# Substitutions in a minibinder directed at ribosomal protein L18

The target is the 50S ribosomal protein L18 from the Microgenomates group, or possibly one domain of it. Its site combines leucine-bearing strands, a stretch of helix with charged side chains, and neighbouring loops. The starting binder is a helical protein of 87 residues. Nothing here is measured: every structure and outcome is a computed prediction.

Target sequence: MERLRLVARKSNKYIYAQLVDLTGKTLSGVKARDGESAGTAIAKKAREANIKQVAFDRGSYKYHGQIKKLAEAARKGGLDF

Starting binder sequence: WERHARALIRLLMNMPGISPEVKRKIDFAIELFRKARSDPRRSEQYRLALRVTMADIIDQEAEEATSPEQTRAVAEARAGLKAVNSQ

Modelled complex:
Amino acid sequence: MERLRLVARKSNKYIYAQLVDLTGKTLSGVKARDGESAGTAIAKKAREANIKQVAFDRGSYKYHGQIKKLAEAARKGGLDF
Amino acid sequence: WERHARALIRLLMNMPGISPEVKRKIDFAIELFRKARSDPRRSEQYRLALRVTMADIIDQEAEEATSPEQTRAVAEARAGLKAVNSQ
Repeated sequence: MERLRLVARKSNKYIYAQLVDLTGKTLSGVKARDGESAGTAIAKKAREANIKQVAFDRGSYKYHGQIKKLAEAARKGGLDF
Repeated sequence: WERHARALIRLLMNMPGISPEVKRKIDFAIELFRKARSDPRRSEQYRLALRVTMADIIDQEAEEATSPEQTRAVAEARAGLKAVNSQ
């Protein structure tokens, strides 16, 4: 599968979403105060490059809270994962 | 794809007032373009990365644009990206 990765991470203040290639290089990214904003923004960047399919990478975070909001917003924005 | 991607890269290289960070991203886009041409097995992977990289460059220039010349260059680059994406 030749999909880019949608990498979701968080810190104390911010939520991060990145599009990462197969070698681990970050190609594009956003920083936002909440998951919904981050997911919406990264989906917009993906649409601008006509990227539809990604592999979601939550890392060690549970799929809930801000990470879940990010994933759901990214899906609403057109990303398939 | 190649013709449109080459044209867009040239347009990005000639945008007015590009920062050193944007220059580095353009150099990376050139590398991806060359790899996409020379490696048929991984060409689609490099083309995906190239499209994302070029979109990111254009977004950054759009945020930094302050003159009518810069704004017009960004609009031309966005049109070029749409052409690349339709391939």

The binder's third helix lies across target Leu19, Leu27, Ala49 and Ile51, with the second and fourth helices contributing at the edges. Each round makes one substitution in the working design, the best so far, and is judged against it.

## Round 1: Leu48 to Thr

Binder Leu48, in the third helix, only grazes target Glu2 and Ile51. For the Thr48 variant, predicted binding to the target deteriorates sharply. No reliable bound arrangement emerges. Leucine's length and hydrophobicity may matter more than its light contacts suggest.

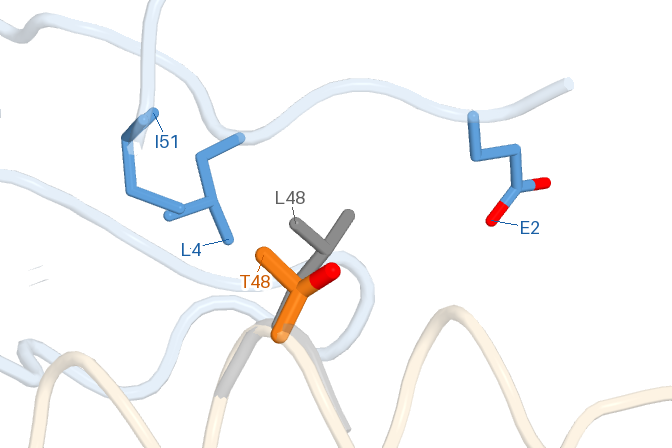
Leu48 to Thr near target Glu2, Leu4 and Ile51, with the old side chain gray, the new one orange and target residues blue. Dashes in these pictures mark polar contacts in a single prediction; a bond that most other predictions lack is treated as absent in the text.

## Round 2: Ala55 to Arg

Binder Ala55, further along that helix, rests against target Glu48. With arginine here, the modelled hold on the target loosens greatly. The variant's placement is uncertain. Arginine could in principle pair with the glutamate, but the space may be too tight for it.

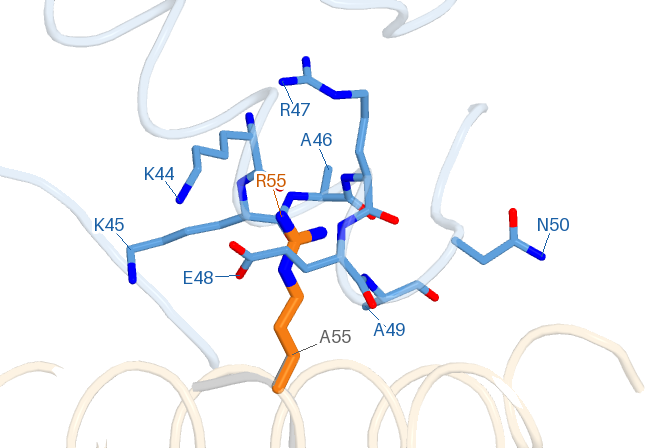
Ala55 to Arg, laid onto the earlier design's pose, beside target Lys45, Glu48 and Ala49.

## Round 3: Arg78 to Glu

Binder Arg78, in the fourth helix, makes marginal contact with target Glu48. Carrying Glu78, the binder is predicted to bind far worse than the working design. Its new contacts cannot be established. Reversing the charge plausibly turns attraction into repulsion, in a region where binder Asp59 already lies near Glu48.

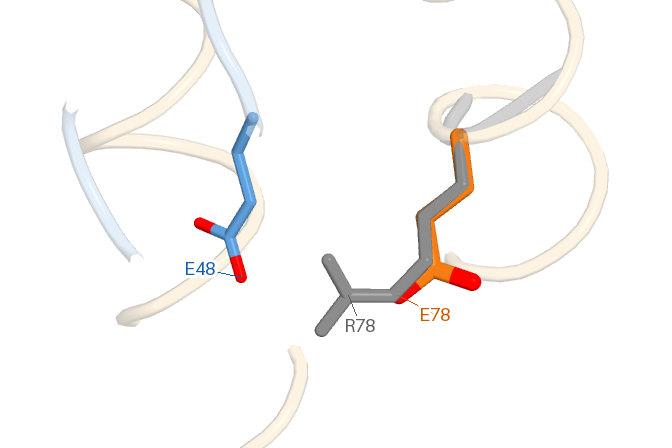
Arg78 to Glu, superimposed on the earlier design's pose, with target Glu48.

## Round 4: Phe28 to Met

Binder Phe28, in the second helix, lies against target Lys25 and Leu27. Taken alone, the Met28 variant may well bind much less tightly than the working design, by prediction. It finds no convincing position on the target. Methionine is hydrophobic but flexible, and probably cannot replace the broad, rigid face of a ring.

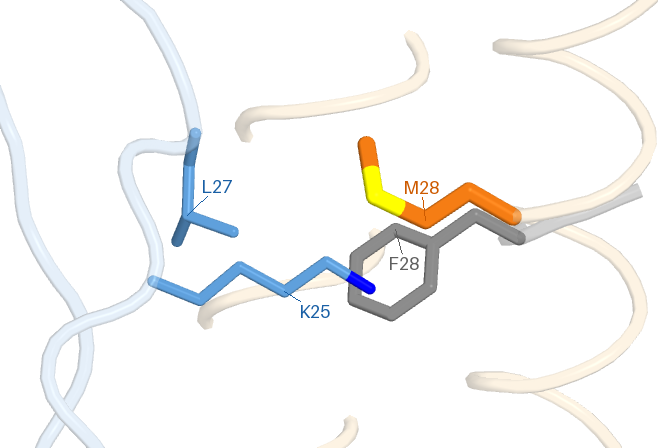
Phe28 to Met beside target Lys25 and Leu27.

## Round 5: Ala49 to Gly

Binder Ala49, in the third helix, meets target Leu27. Per the model, glycine here probably impairs recognition severely. The complex is left ill-defined. Removing the side chain may both open a gap over Leu27 and destabilize the helix.

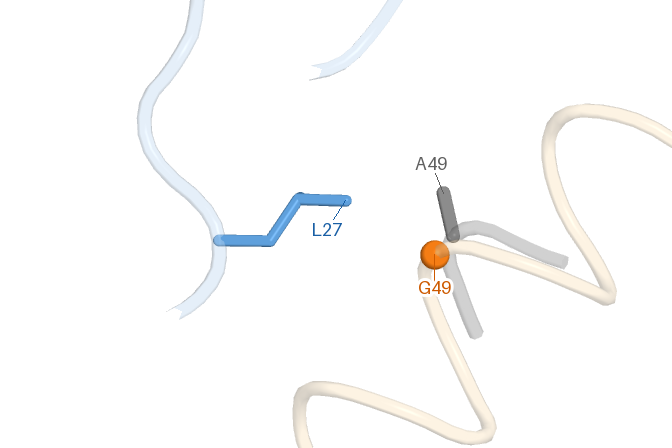
Ala49 to Gly next to target Leu27.

## Round 6: Gln45 to Lys

Binder Gln45, a helical turn earlier, contacts target Glu2 and Leu22. Lys45 in the binder is expected to lower affinity substantially. No trustworthy pose shows whether lysine reaches Glu2. A neutral amide may be easier than a charge to accommodate beside Leu22.

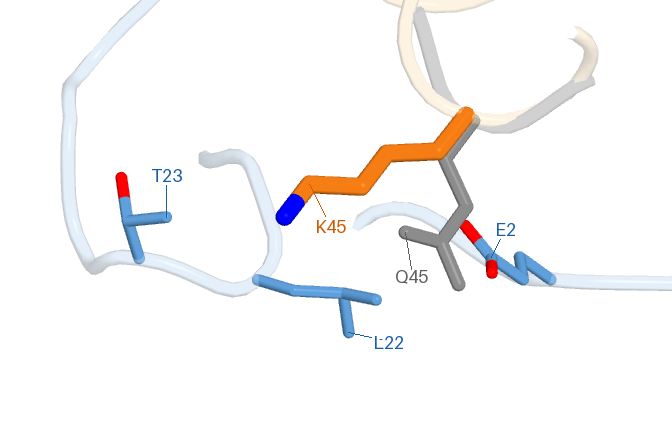
Gln45 to Lys with target Glu2, Leu22 and Thr23.

## Round 7: Leu48 to Phe

This substitution returns to binder Leu48, at the fringe of target Glu2 and Ile51. For the Phe48 variant, computed binding deteriorates markedly. The docking is again unreliable. Since both a smaller polar residue and a larger aromatic one fare badly, leucine's shape seems to matter, beyond hydrophobicity alone.

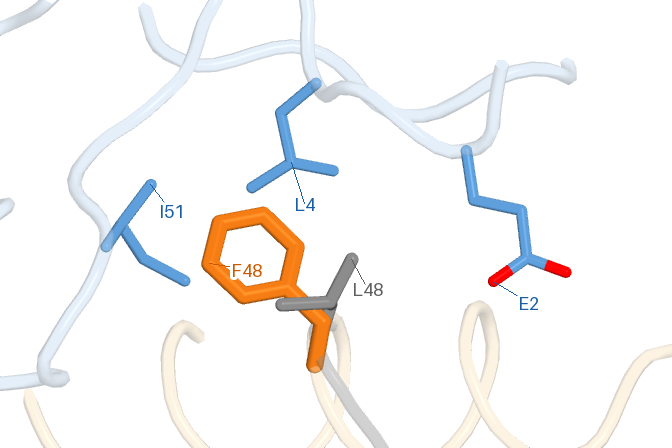
Leu48 to Phe, placed on the earlier design's pose, near target Glu2, Leu4 and Ile51.

## Round 8: Asn85 to Met

Binder Asn85, in the fourth helix, hydrogen-bonds to the backbone of target Glu48, contacts target Ala49 and Asn50, and forms a backbone hydrogen bond with the latter. With methionine here, the predicted hold loosens drastically. No dependable interface remains to inspect. Methionine lacks the amide, which probably anchors the binder at the end of the target's helix.

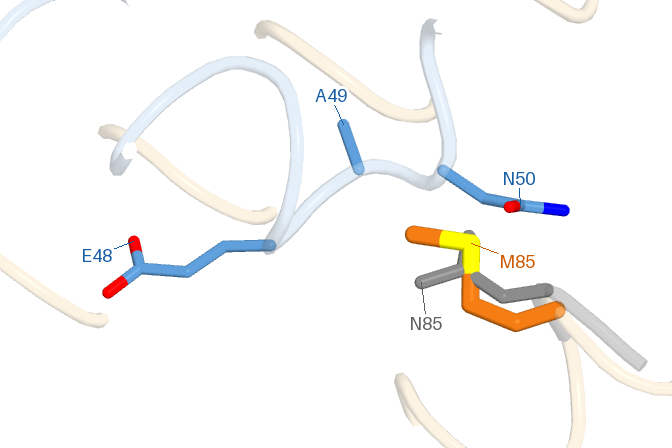
Asn85 to Met beside target Glu48, Ala49 and Asn50.

## Round 9: Val52 to Arg

Binder Val52, in the third helix, nestles among target Leu19, Leu27, Ala49 and Ile51. Carrying Arg52, the binder is expected to bind far worse than the working design. It cannot be placed with assurance. A long, charged side chain probably neither fits this hydrophobic hollow nor finds a partner there.

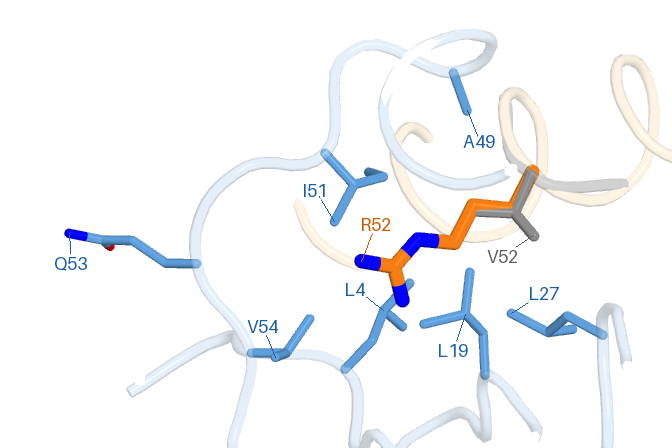
Val52 to Arg, laid onto the earlier design's pose, among target Leu19, Leu27, Ala49 and Ile51.

## Round 10: Gln45 to Glu

Binder Gln45, against target Glu2 and Leu22, now gives way to its acidic counterpart. Taken alone, this variant may well bind much less tightly, according to the prediction. Its orientation is unresolved. Repulsion from Glu2 could contribute, but lysine also fares badly, suggesting that either charge is unwelcome.

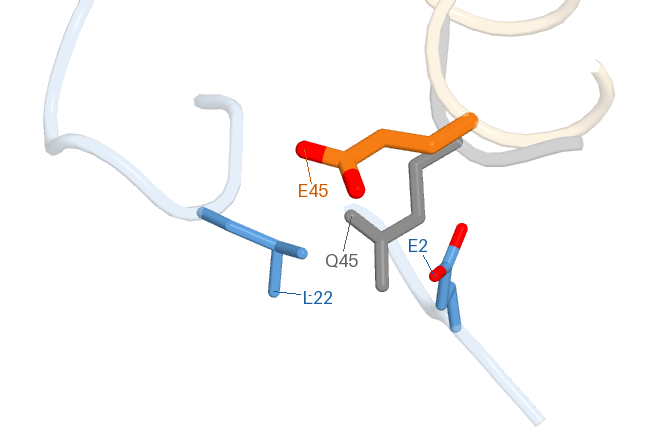
Gln45 to Glu near target Glu2 and Leu22.

## Round 11: Ala55 to Phe

Binder Ala55, which touches target Glu48, is replaced by an aromatic residue. Per the model, Phe55 probably impairs recognition profoundly. No credible complex results. Phenylalanine and arginine have little in common except bulk, which points to a shortage of room against the target's helix.

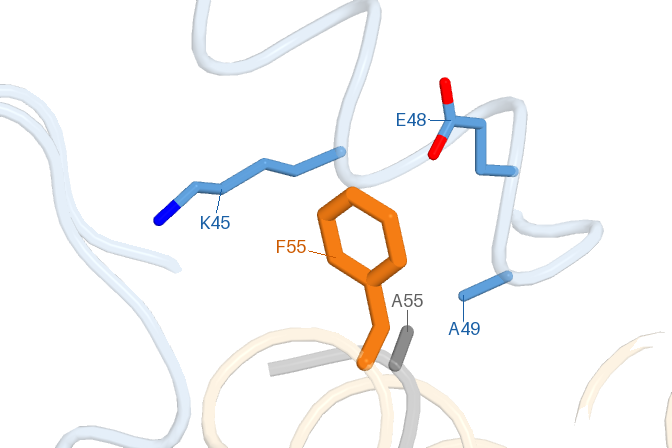
Ala55 to Phe beside target Lys45, Glu48 and Ala49.

## Round 12: Ala49 to Tyr

Binder Ala49, in contact with target Leu27, receives a much larger side chain. Tyr49 in the binder is expected to lower affinity steeply. The binding geometry is uncertain. The ring probably crowds the surface around Leu27; together with the glycine result, this suggests a need for a small side chain.

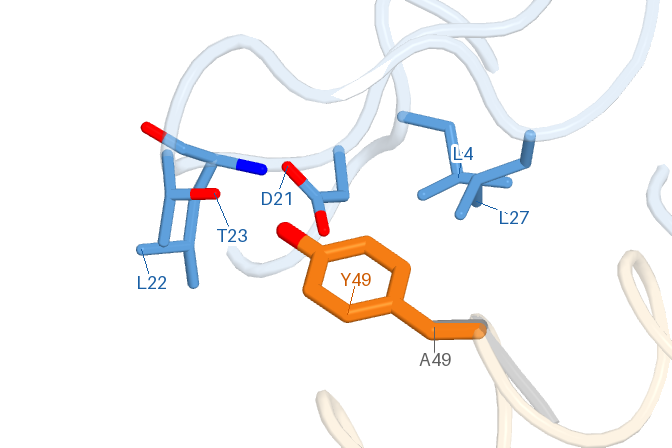
Ala49 to Tyr, superimposed on the earlier design's pose, near target Leu4, Asp21, Leu22 and Leu27.

## Round 13: Thr53 to Ile

Binder Thr53, in the third helix, just brushes target Leu27. For the Ile53 variant, predicted binding improves, and this becomes the working design. Isoleucine sits firmly against Leu27, and binder Leu48 gains contact with target Leu4. Exchanging a hydroxyl for an ethyl group keeps the branched shape while extending the nonpolar surface, which probably seats the helix better.

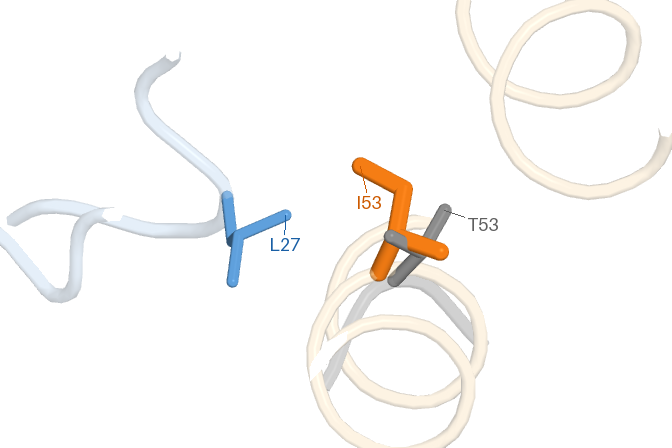
Thr53 to Ile next to target Leu27.

## Round 14: Tyr46 to Val

Binder Tyr46, in the third helix, has no persistent contact with the target. With Val46 added to the Ile53 design, the modelled hold loosens greatly. Valine makes no lasting contact either, so the interface does not explain the loss. Tyrosine may support the binder's own fold, and it is retained.

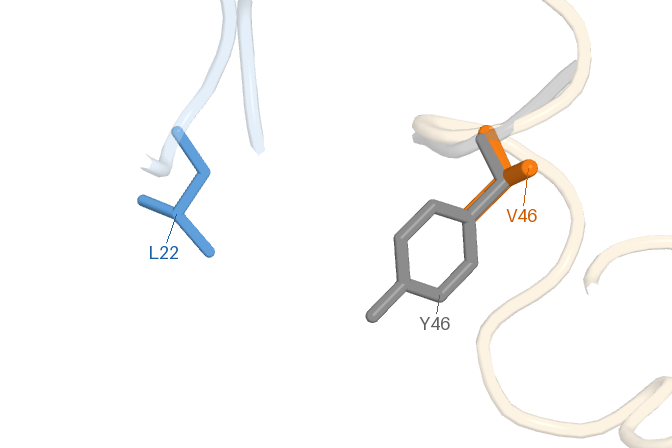
Tyr46 to Val, shown with target Leu22.

## Round 15: Ala49 to Ser

Binder Ala49 still rests against target Leu27 in the working design. Carrying Ser49 alongside Ile53, the binder is predicted to bind about as well as before, so alanine stays. Serine preserves the Leu27 contact, probably because it is close to alanine in size. Glycine and tyrosine, though tested before Ile53 was present, support the same reading.

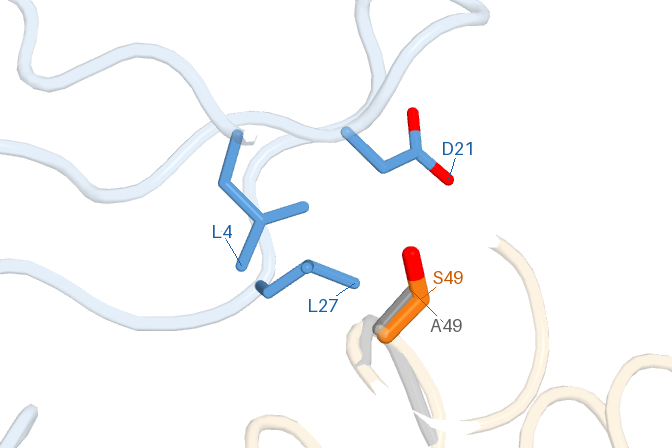
Ala49 to Ser near target Leu4, Asp21 and Leu27.

## Round 16: Phe28 to Tyr

Binder Phe28, lying against target Lys25 and Leu27, acquires a hydroxyl group. By prediction, the Tyr28 variant may well bind far more tightly than the working design, and it is carried forward. Tyrosine keeps both contacts and adds a hydrogen bond to target Asp21. The gain probably comes from preserving the ring, which methionine lacks, while offering a donor to the nearby carboxylate.

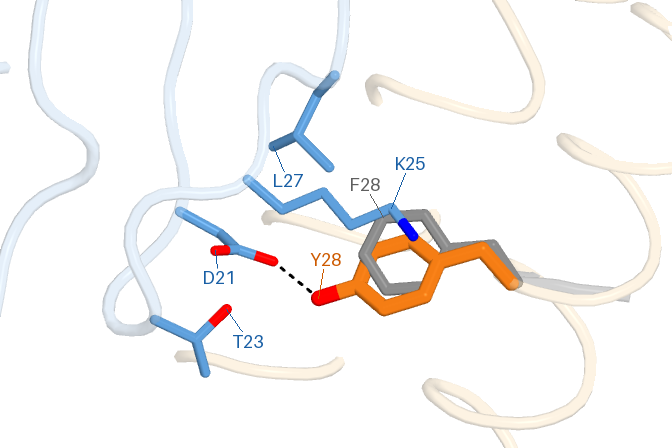
Phe28 to Tyr with target Asp21, Thr23, Lys25 and Leu27.

## The final design and the preferences of the site

The best design combines Thr53 to Ile with Phe28 to Tyr. Its predicted binding is far better than that of the starting design, and its interface is modelled with confidence.

Final binder sequence: WERHARALIRLLMNMPGISPEVKRKIDYAIELFRKARSDPRRSEQYRLALRVIMADIIDQEAEEATSPEQTRAVAEARAGLKAVNSQ

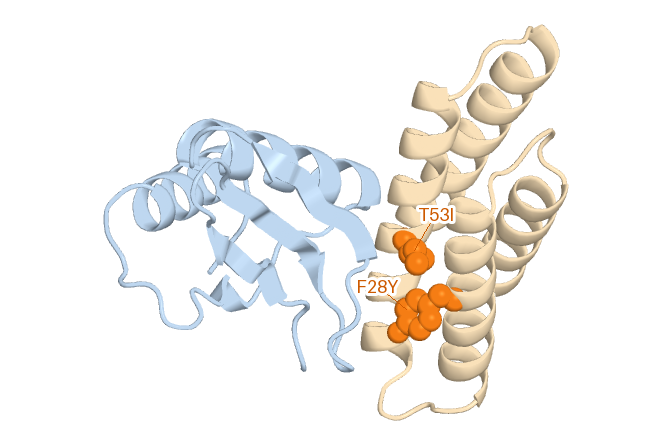
The final complex, with the target pale blue, the binder pale orange and the side chains that differ from the start as orange spheres.

The predictions favor a closely fitted hydrophobic centre around target Leu27. Binder Val52 occupies the hollow beside it, Ile53 extends the nonpolar cover, and Leu48 reaches target Leu4 and Ile51. Binder position 28 is best served by an aromatic ring that can also hydrogen-bond to target Asp21. Binder positions 49 and 55 appear to need small side chains: alanine or serine at the first, alanine at the second.

At the rim, the predictions favor neutral Gln45 and the hydrogen-bonding amide of Asn85 in the binder, along with retention of its Arg78 and Tyr46. Binder Arg51 hydrogen-bonds to the backbone of target Ala49 and Asn50, binder Asp56 hydrogen-bonds to target Ser28, binder Asp59 forms a salt bridge with target Lys45, and binder Glu44 touches target Met1, although these positions are untested.

The changes to avoid in the binder, on these predictions, are bulk at positions 49 and 55, glycine at 49, a long charged residue at 52, either charge at 45, an acid at 78, threonine or phenylalanine at 48, and loss of the rings at 28 and 46 or the amide at 85.